Interviewer: Let's begin with the two molecules as they stand. The target is CspD, a cold shock-like protein from Pseudomonadota, and its family is known for binding single-stranded nucleic acid.
Target sequence: MYTGMVKWFNNAKGYGFILSEDGGGDIFAHYSAIDMDGYKTLKAGQTVTFETEQGPKGLHATQIQAVEPQTEKQPSPEQQEPELAAN
The binder is a nanobody, a single antibody domain that grips mainly through three loops.
Starting nanobody sequence: QVQLVESGGGLVQTGDSLRLSCAASGRTFSLVEMGWFRQAPGKERELVAAIFLYLEDTYYADFAKGRFTISRDNAKNMLYLRMSSLKPEDTAVYYCAAEDKDGPSEDLKDANYWGQGTQVTVSS

Co-folded model of the target and the binder:
Amino acid sequence: MYTGMVKWFNNAKGYGFILSEDGGGDIFAHYSAIDMDGYKTLKAGQTVTFETEQGPKGLHATQIQAVEPQTEKQPSPEQQEPELAAN
Amino acid sequence: QVQLVESGGGLVQTGDSLRLSCAASGRTFSLVEMGWFRQAPGKERELVAAIFLYLEDTYYADFAKGRFTISRDNAKNMLYLRMSSLKPEDTAVYYCAAEDKDGPSEDLKDANYWGQGTQVTVSS
Repeated sequence: MYTGMVKWFNNAKGYGFILSEDGGGDIFAHYSAIDMDGYKTLKAGQTVTFETEQGPKGLHATQIQAVEPQTEKQPSPEQQEPELAAN
Repeated sequence: QVQLVESGGGLVQTGDSLRLSCAASGRTFSLVEMGWFRQAPGKERELVAAIFLYLEDTYYADFAKGRFTISRDNAKNMLYLRMSSLKPEDTAVYYCAAEDKDGPSEDLKDANYWGQGTQVTVSS
């Protein structure tokens, strides 16, 4: 299990990148890897926990879970402004 | 820096097929999305097709579905657009565009990198 901060996440397209705390570079994040109920989205600066797997261009994050120390531990859709991206 | 160079445009007749190429060079490992846009005289530039490089997912404008195919050769850093059943309304300058993972725009239409364009003219 790794911890990182969301570098950016494009809600319309449903993808972005996470910066791991250990400085290991950018890790690709797709909305389908977000392990949360409701809206599957991320915000820049958000702290997350995740696992990794090798993808075609580099590491992909899996089992992404939000960490919200200033609010509830399980963020609700009403507390997250971004929309889920769909193709 | 990434440089994009389109090729393969030309004059063809209605019903013909044509394959456009886009050669990417430079810091290409940082790219996350590429696509094709077109601009006809008197019209705004519009999306034709795009591909997400990390997922190899593709998407198409409605007018392109069933007639155009976007593809990529990862080893050669080439992006392709195969166009079939061409019509006079497909006449436009076709542009290659790419987004960088380090500072992407919110939409590919405002992408970091653009080619110079290649003219496609479809006669009736």
How does it sit?

Designer: One caution first: every structure and every change in binding here is computed, and none of it is measured. Residues are numbered straight along each chain, not by an antibody scheme. In the model, the nanobody covers a patch of the target where aromatic residues, Trp8, Tyr15, Phe17 and Phe28, sit among lysines. From the binder's first loop, Val32 rests against target Tyr15 and Phe17, Glu33 forms a salt bridge with Lys13, and the backbone of Phe29 hydrogen-bonds to Lys57. In the second loop, Phe52 covers Tyr15, Leu53 lies on Lys57, Tyr54 meets Phe17, Phe28 and Lys57, and Leu55 contacts Phe28 and His30. In the third, Lys101 pairs with Asp26, Asp102 pairs with Lys7, and Pro104 sits on Trp8.

Interviewer: The first variant carries two mutations in the binder: phenylalanine 52 to tyrosine in the second loop, and glycine 103 to arginine in the third. How does it fare?

Designer: It ranks far better by the model and becomes the current lead. Tyr52 still packs on target Tyr15, as Phe52 does. Arg103, like the glycine before it, has no steady contact with the target. Tyrosine keeps the aromatic ring and adds a polar hydroxyl, which probably suits a site with both aromatic and charged residues. Still, the two mutations arrive together, so the gain can't be assigned to either.

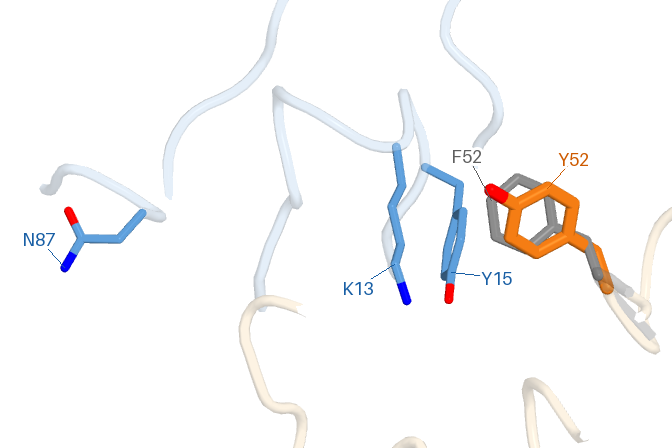
Phenylalanine 52 to tyrosine in the binder, old side chain gray and new one orange, with target residues Lys13, Tyr15 and Asn87 in blue. The close-ups each come from a single predicted structure, whose polar contacts are dashed; only those that persist from model to model count as bonds in the text.

Interviewer: Onto that lead go three mutations: phenylalanine 29 to serine in the first loop, aspartate 57 to threonine at the second, and asparagine 112 to aspartate in the third.

Designer: Predicted binding is improved, and this variant is the new lead. Ser29 keeps the hydrogen bond to target Lys57, which comes from the backbone and so doesn't need the phenylalanine ring. Positions 57 and 112 have no steady target contact before or after. Elsewhere, binder Glu99 gains a salt bridge with Lys13, while Glu33 loses a hydrogen bond to Tyr15. The extra charge pairing may contribute, but the contacts don't show which mutation matters.

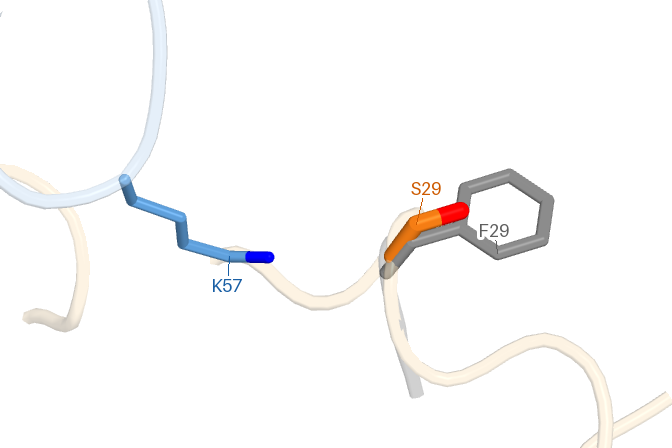
Phenylalanine 29 to serine in the binder, near target Lys57.

Interviewer: Now a single mutation, leucine 108 to threonine, late in the third loop.

Designer: The calculation disfavors it strongly, so the current lead stays. Leu108 only grazes target Lys13, whereas Thr108 gains a backbone hydrogen bond to Asn10. Yet the whole pose shifts: Leu53 comes off Lys57 and Pro104 comes off Trp8, with Ser105 now resting on that tryptophan. Threonine is smaller and more polar than leucine, so the loop may be losing greasy support that the new hydrogen bond doesn't repay.

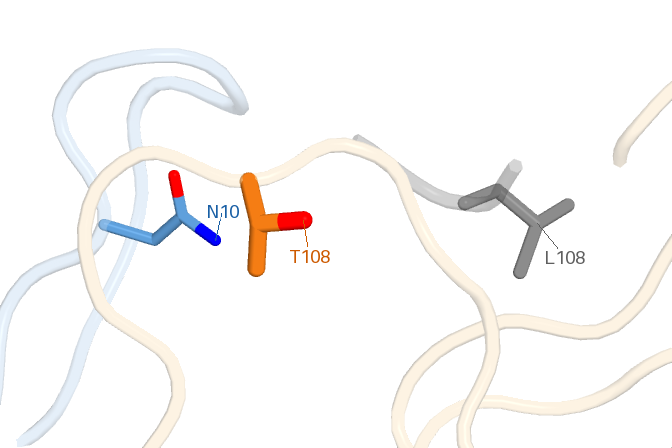
Leucine 108 to threonine, with the earlier binder laid onto the new pose, near target Asn10.

Interviewer: Next, in the first loop, glutamate 33 to tyrosine, on its own.

Designer: This variant is far less likely to bind, by the model, and is not carried forward. Glu33 makes a salt bridge with target Lys13 in the lead. With Tyr33 the model no longer settles on a trustworthy pose, so there are no new contacts to read. The likely reason is charge: tyrosine has no negative charge to offer the lysine.

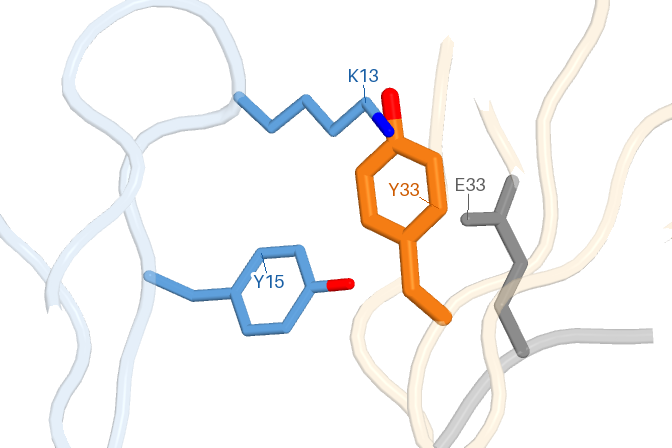
Glutamate 33 to tyrosine in the binder, near target Lys13 and Tyr15.

Interviewer: The following variant pairs tyrosine 54 to histidine in the second loop with proline 104 to threonine in the third.

Designer: It ranks far worse, and the lead is unchanged. On paper much survives: His54 still touches target Phe17, Phe28 and Lys57 and hydrogen-bonds to His60, and Thr104 still rests on Trp8. Histidine and threonine are both more polar than what they replace, which may weaken packing against aromatic neighbors. The listed contacts alone don't account for so large a drop, and the two mutations can't be separated.

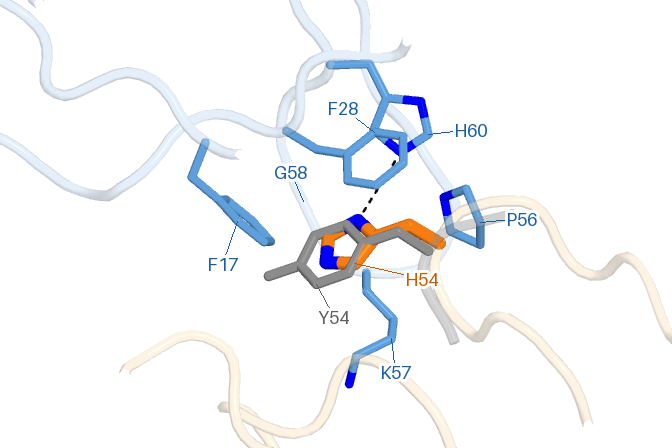
Tyrosine 54 to histidine in the binder, near target Phe17, Phe28, Pro56, Lys57, Gly58 and His60.

Interviewer: Position 54 comes up in another pair: tyrosine 54 to aspartate, together with leucine 108 to valine.

Designer: Together they are predicted to be very harmful, and the current lead holds. Tyr54 packs on target Phe17, Phe28 and Lys57, and its backbone hydrogen-bonds to His60; Leu108 just brushes Lys13. The variant gives no reliable pose, so its contacts can't be compared. Aspartate is small and charged, a poor stand-in for an aromatic ring facing two phenylalanines, though valine 108 may share the blame.

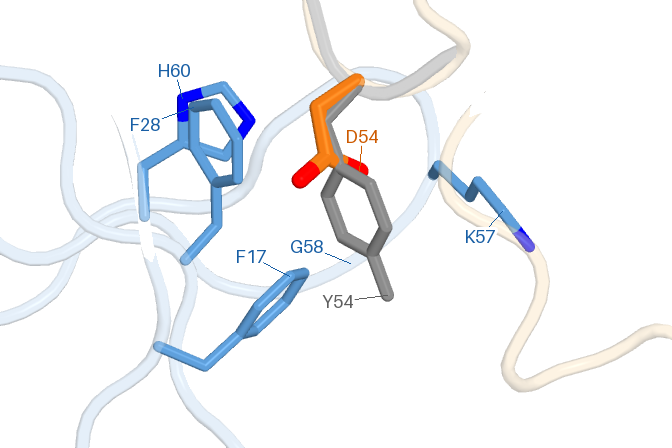
Tyrosine 54 to aspartate, laid onto the earlier design's pose, near target Phe17, Phe28, Lys57, Gly58 and His60.

Interviewer: What about leucine 53 to phenylalanine in the second loop, combined with glutamate 106 to aspartate in the third?

Designer: Predicted binding is greatly reduced, so this pair is dropped. Phe53 still lies on target Lys57, as Leu53 does. Asp106 loses the backbone hydrogen bond that Glu106 makes to Asn10 and only grazes Asn10 and Lys13. The pose also moves: Ser29 and Leu31 lose their backbone hydrogen bonds to Lys57, while Glu33 and Leu55 pick up contacts with Tyr15. Aspartate has the same charge as glutamate but is shorter, which may unsettle the loop; the bulkier phenylalanine could equally be the cause.

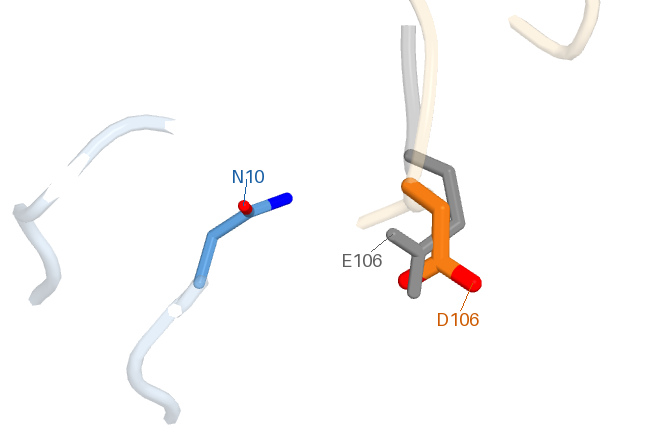
Glutamate 106 to aspartate in the binder, near target Asn10.

Interviewer: Two conservative changes side by side in the second loop: tyrosine 54 to phenylalanine and leucine 55 to isoleucine.

Designer: The variant ranks worse, and the lead keeps its place. At the mutated positions nothing visible is lost: Phe54 keeps target Phe17, Phe28, Lys57 and the backbone bond to His60, and Ile55 keeps Phe28 and His30. The change shows up next door, where Ser29 and Leu31 lose their backbone hydrogen bonds to Lys57, while Ser105 gains one to Asn10. Phenylalanine lacks tyrosine's hydroxyl, which may matter at this partly polar spot, but isoleucine is not cleared either.

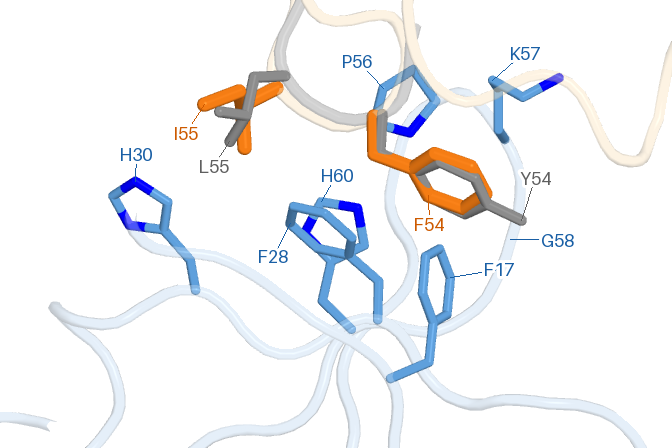
Tyrosine 54 to phenylalanine and leucine 55 to isoleucine, near target Phe17, Phe28, His30, Pro56, Lys57, Gly58 and His60.

Interviewer: Back to position 52, with tyrosine 52 to methionine as the only mutation.

Designer: It is predicted to be harmless: binding comes out about the same, and the current lead is retained. Tyr52 packs on target Lys13 and Tyr15; Met52 keeps Tyr15 and trades Lys13 for Phe28. Methionine is large and greasy, so it can plausibly cover an aromatic residue without being aromatic itself.

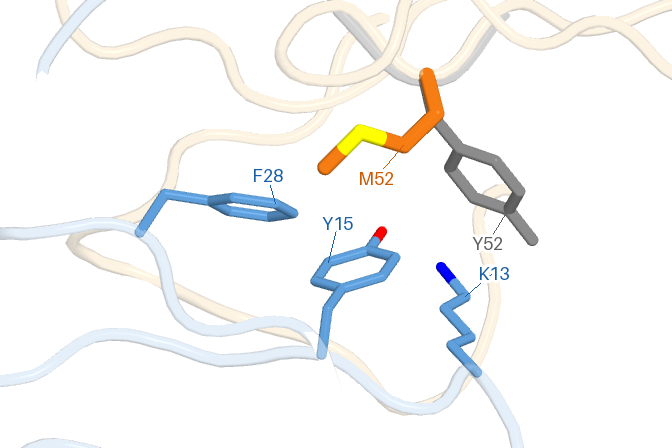
Tyrosine 52 to methionine in the binder, near target Lys13, Tyr15 and Phe28.

Interviewer: A triple variant now: tyrosine 52 to aspartate, tyrosine 54 to phenylalanine, and serine 105 to histidine in the third loop.

Designer: By the model it is far less likely to bind, and it goes no further. Asp52 hydrogen-bonds to target Tyr15 and still touches it, but the packing on Lys13 is gone. Phe54 keeps Phe17, Phe28 and Lys57 without the backbone bond to His60, and His105 makes only glancing contact with Asn10. Ser29 and Leu31 also lose their backbone bonds to Lys57. A small, charged aspartate offers less greasy surface than tyrosine or methionine, a probable part of the loss, though three mutations share it.

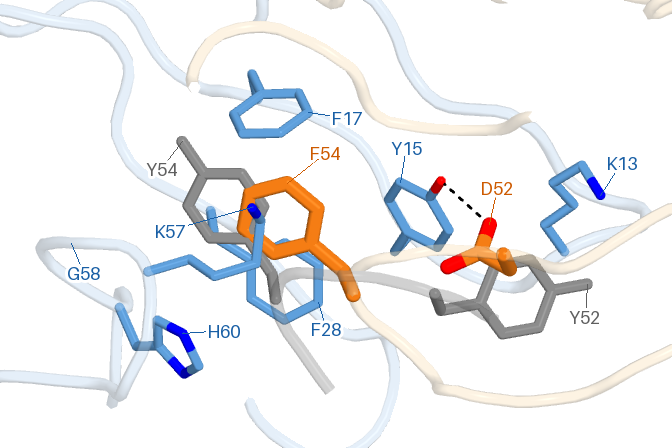
Tyrosine 52 to aspartate and tyrosine 54 to phenylalanine, near target Lys13, Tyr15, Phe17, Phe28, Lys57, Gly58 and His60.

Interviewer: Then valine 32 to isoleucine in the first loop, with lysine 101 to arginine in the third.

Designer: Predicted binding is essentially unchanged, so the lead isn't replaced. Ile32 stays on target Phe17 but swaps Tyr15 for Trp8. Arg101 keeps the salt bridge with Asp26, the packing on Phe17 and the backbone hydrogen bond to Trp8. Both swaps preserve character, greasy for greasy and positive for positive, which probably explains why the pair is tolerated.

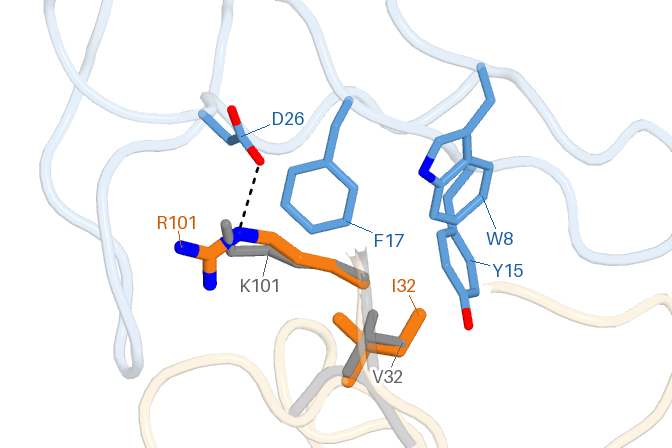
Valine 32 to isoleucine and lysine 101 to arginine, near target Trp8, Tyr15, Phe17 and Asp26.

Interviewer: The next variant touches all three loops: leucine 31 to tyrosine, leucine 55 to valine, and aspartate 107 to glycine.

Designer: The calculation disfavors it heavily, and the lead stands. Tyr31 keeps the backbone hydrogen bond to target Lys57, and position 107 merely skims Lys13 either way. The visible loss is at position 55, where Val55 holds Phe28 but no longer reaches His30. Valine is smaller than leucine, which fits that loss, but one missing contact hardly explains the size of the fall, and the three mutations can't be untangled.

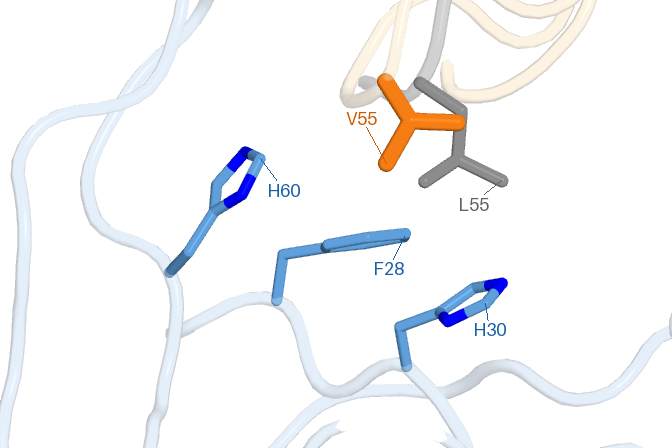
Leucine 55 to valine in the binder, near target Phe28, His30 and His60.

Interviewer: Serine 105 to valine, alone in the third loop?

Designer: This one ranks better and becomes the current lead. The contacts offer little explanation: Ser105 lightly touches target Asn10 and Lys13, and Val105 does the same. Valine is greasier than serine, so it may help the loop hold its shape, but that is a guess. As the only mutation, it does own the predicted gain.

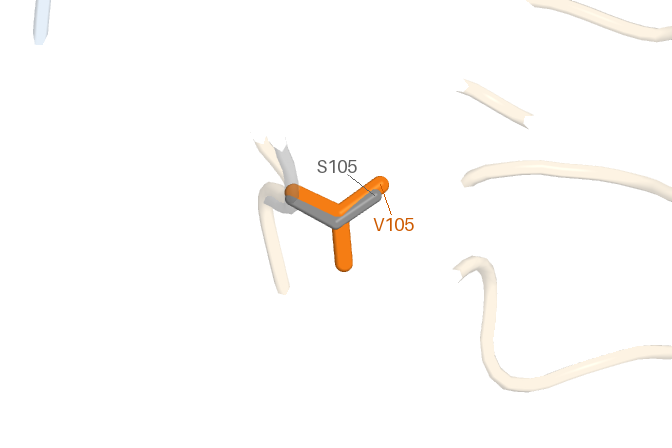
Serine 105 to valine in the binder, with no target residue close enough to be drawn.

Interviewer: On this lead, leucine 31 to threonine, also alone.

Designer: It is predicted to be harmful, so leucine stays. In the lead, the backbone of Leu31 hydrogen-bonds to target Lys57; with Thr31 that bond disappears and only a faint touch remains. The bond doesn't come from the side chain, so the effect is presumably indirect: threonine is smaller and more polar, and may not hold the loop in the same place.

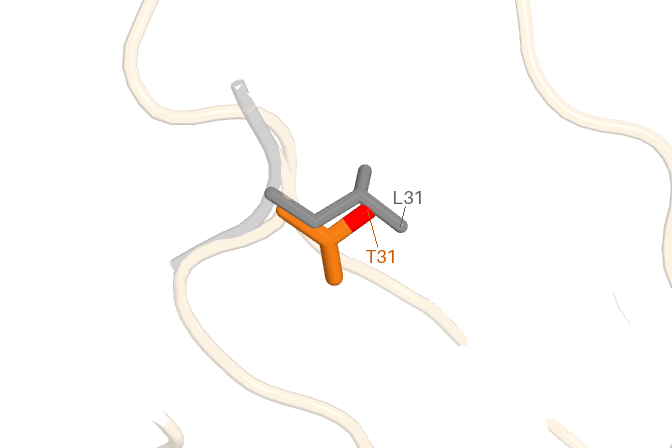
Leucine 31 to threonine in the binder, with no target residue close enough to be drawn.

Interviewer: Two larger aromatic side chains next: tyrosine 54 to tryptophan and valine 105 to tyrosine.

Designer: The pair ranks worse, and the lead remains. Locally it seems to gain: Trp54 keeps target Phe17, Phe28 and Lys57, adds Gly58 and makes a backbone hydrogen bond to His60, while Tyr105 forms one to Asn10. Against that, Ser29 and Leu31 both lose their backbone bonds to Lys57. The added bulk may push the first loop out of place, but which residue does so is unclear.

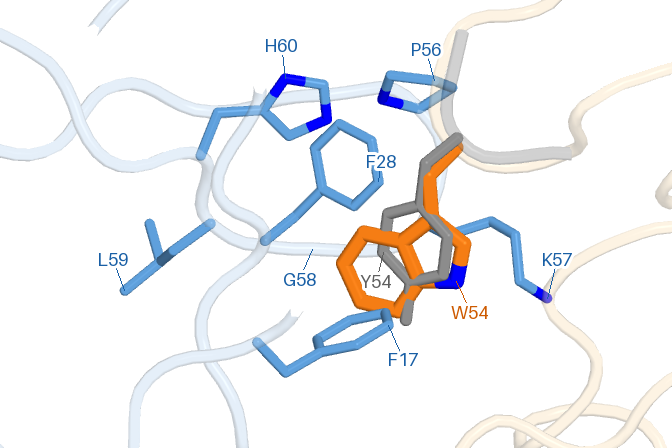
Tyrosine 54 to tryptophan in the binder, near target Phe17, Phe28, Pro56, Lys57, Gly58, Leu59 and His60.

Interviewer: Glutamate 33 to tryptophan, joined by leucine 55 to serine.

Designer: Predicted binding is reduced by a wide margin, and the variant is set aside. The lead has Glu33 paired with target Lys13 and Leu55 against Phe28 and His30; the variant yields no dependable pose. Tryptophan can't supply the lost negative charge, and serine is small and polar where leucine is greasy. Either could do damage, and here they act together.

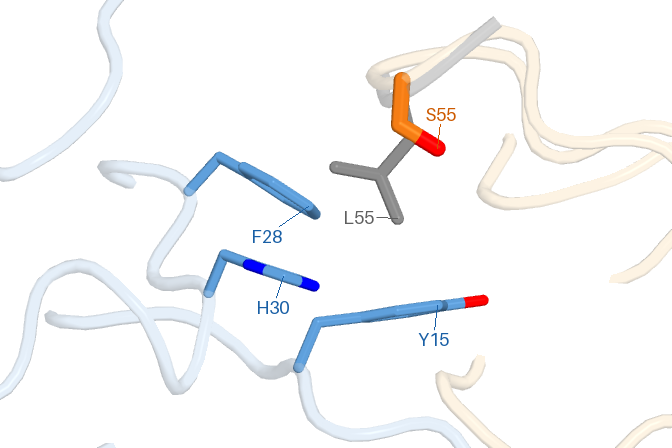
Leucine 55 to serine, laid onto the earlier design's pose, near target Tyr15, Phe28 and His30.

Interviewer: Neighbors in the second loop: leucine 55 to tyrosine and glutamate 56 to aspartate.

Designer: The variant ranks far worse, leaving the lead as it is. Tyr55 keeps target Phe28 and His30 and even adds Tyr15. Asp56, however, loses the contact Glu56 makes with Pro56 of the target. Aspartate is the shorter acid, so it may simply fall short. Whether that or the bulk of tyrosine does more harm is unresolved.

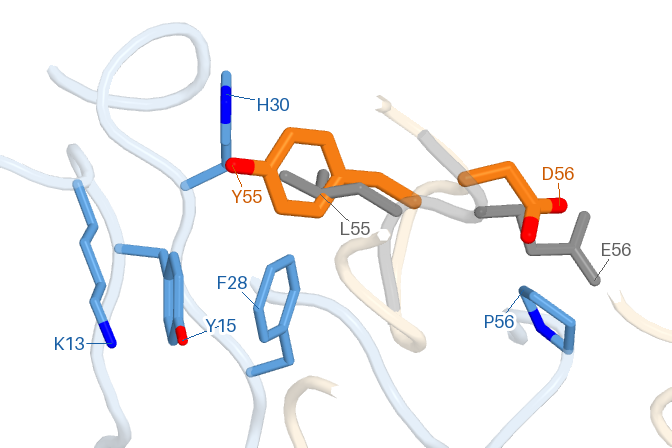
Leucine 55 to tyrosine and glutamate 56 to aspartate, near target Lys13, Tyr15, Phe28, His30 and Pro56.

Interviewer: Tyrosine 54 to aspartate returns, this time with aspartate 102 to glutamate in the third loop.

Designer: It is far less likely to bind, by the model, and the lead is kept. Tyr54 packs on target Phe17, Phe28 and Lys57, and Asp102 pairs with Lys7 although Asp26, also negative, is close by. No convincing pose emerges for the variant. Replacing the ring with a small charged group is the likelier problem, since glutamate keeps the charge of aspartate 102, but its extra length isn't ruled out.

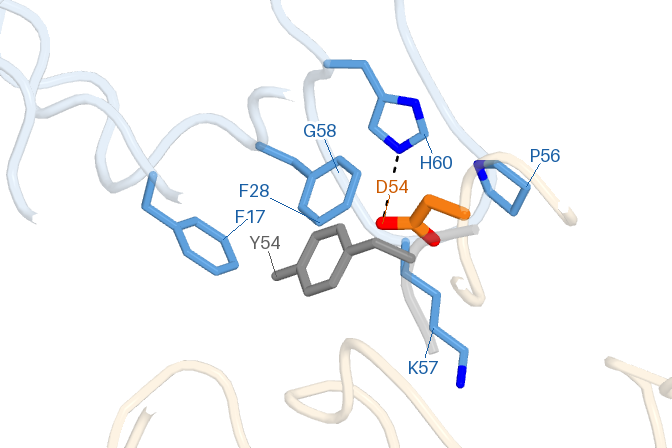
Tyrosine 54 to aspartate in the binder, near target Phe17, Phe28, Pro56, Lys57, Gly58 and His60.

Interviewer: And tyrosine 52 to glycine with leucine 53 to arginine?

Designer: Together they are predicted to be severely harmful, and the lead is untouched. Tyr52 covers target Lys13 and Tyr15, and Leu53 lies on Lys57; the variant has no pose worth reading. Glycine has no side chain to cover anything, and arginine brings a positive charge towards a lysine. Both are plausible causes, and neither is isolated.

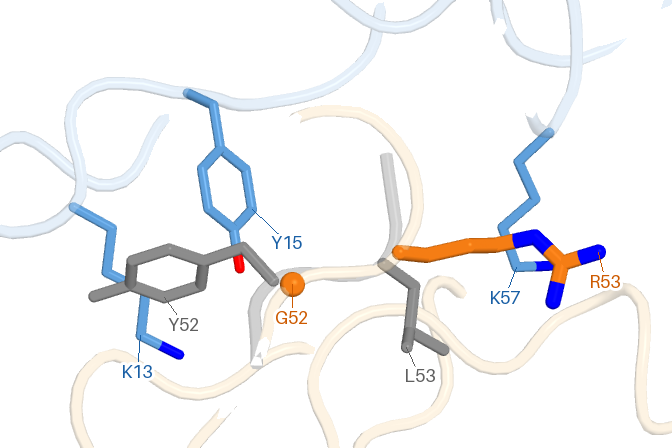
Tyrosine 52 to glycine and leucine 53 to arginine, laid onto the earlier design's pose, near target Lys13, Tyr15 and Lys57.

Interviewer: Where does that leave the design?

Designer: The best design is the lead that gained valine 105. It also carries Tyr52, Arg103, Ser29, Thr57 and Asp112, and it is predicted to bind far better than the starting nanobody.
Final nanobody sequence: QVQLVESGGGLVQTGDSLRLSCAASGRTSSLVEMGWFRQAPGKERELVAAIYLYLETTYYADFAKGRFTISRDNAKNMLYLRMSSLKPEDTAVYYCAAEDKDRPVEDLKDADYWGQGTQVTVSS

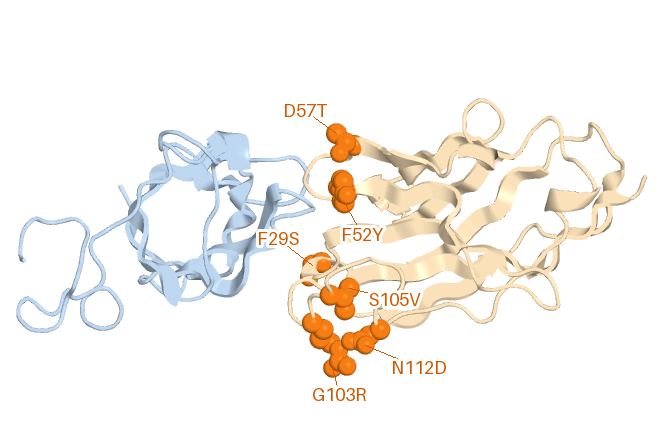
The whole final complex, target pale blue and binder pale orange, with the side chains that differ from the start shown as orange spheres.

Interviewer: So what does this target want from a binder?

Designer: The predictions favor greasy and aromatic cover over the target's aromatic residues, with charges placed to meet its lysines and Asp26. At position 33, keep glutamate for Lys13: tyrosine alone is strongly disfavored, and tryptophan fails in company. At 52, a large side chain over Tyr15 is favored; tyrosine and methionine rank alike, while the variants with aspartate or glycine do far worse. At 54, tyrosine over Phe17 and Phe28 outranks every variant with a replacement, and aspartate looks especially unwise, though no change there is tested alone.

The same doubt covers 53 and 55, where leucine is the safest choice, and 56, where glutamate is. Leucine 31 has firmer support, since threonine alone is worse, and so does leucine 108, which matters despite hardly meeting the target. In the third loop, a positive residue at 101 suits Asp26, with lysine and arginine both tolerated, and Asp102 answers Lys7. Valine at 105 is favored for reasons the contacts don't reveal.

What to avoid is removing the charge that faces Lys13, putting small or charged groups where the target's aromatic residues need cover, and trusting one new hydrogen bond when the rest of the pose moves.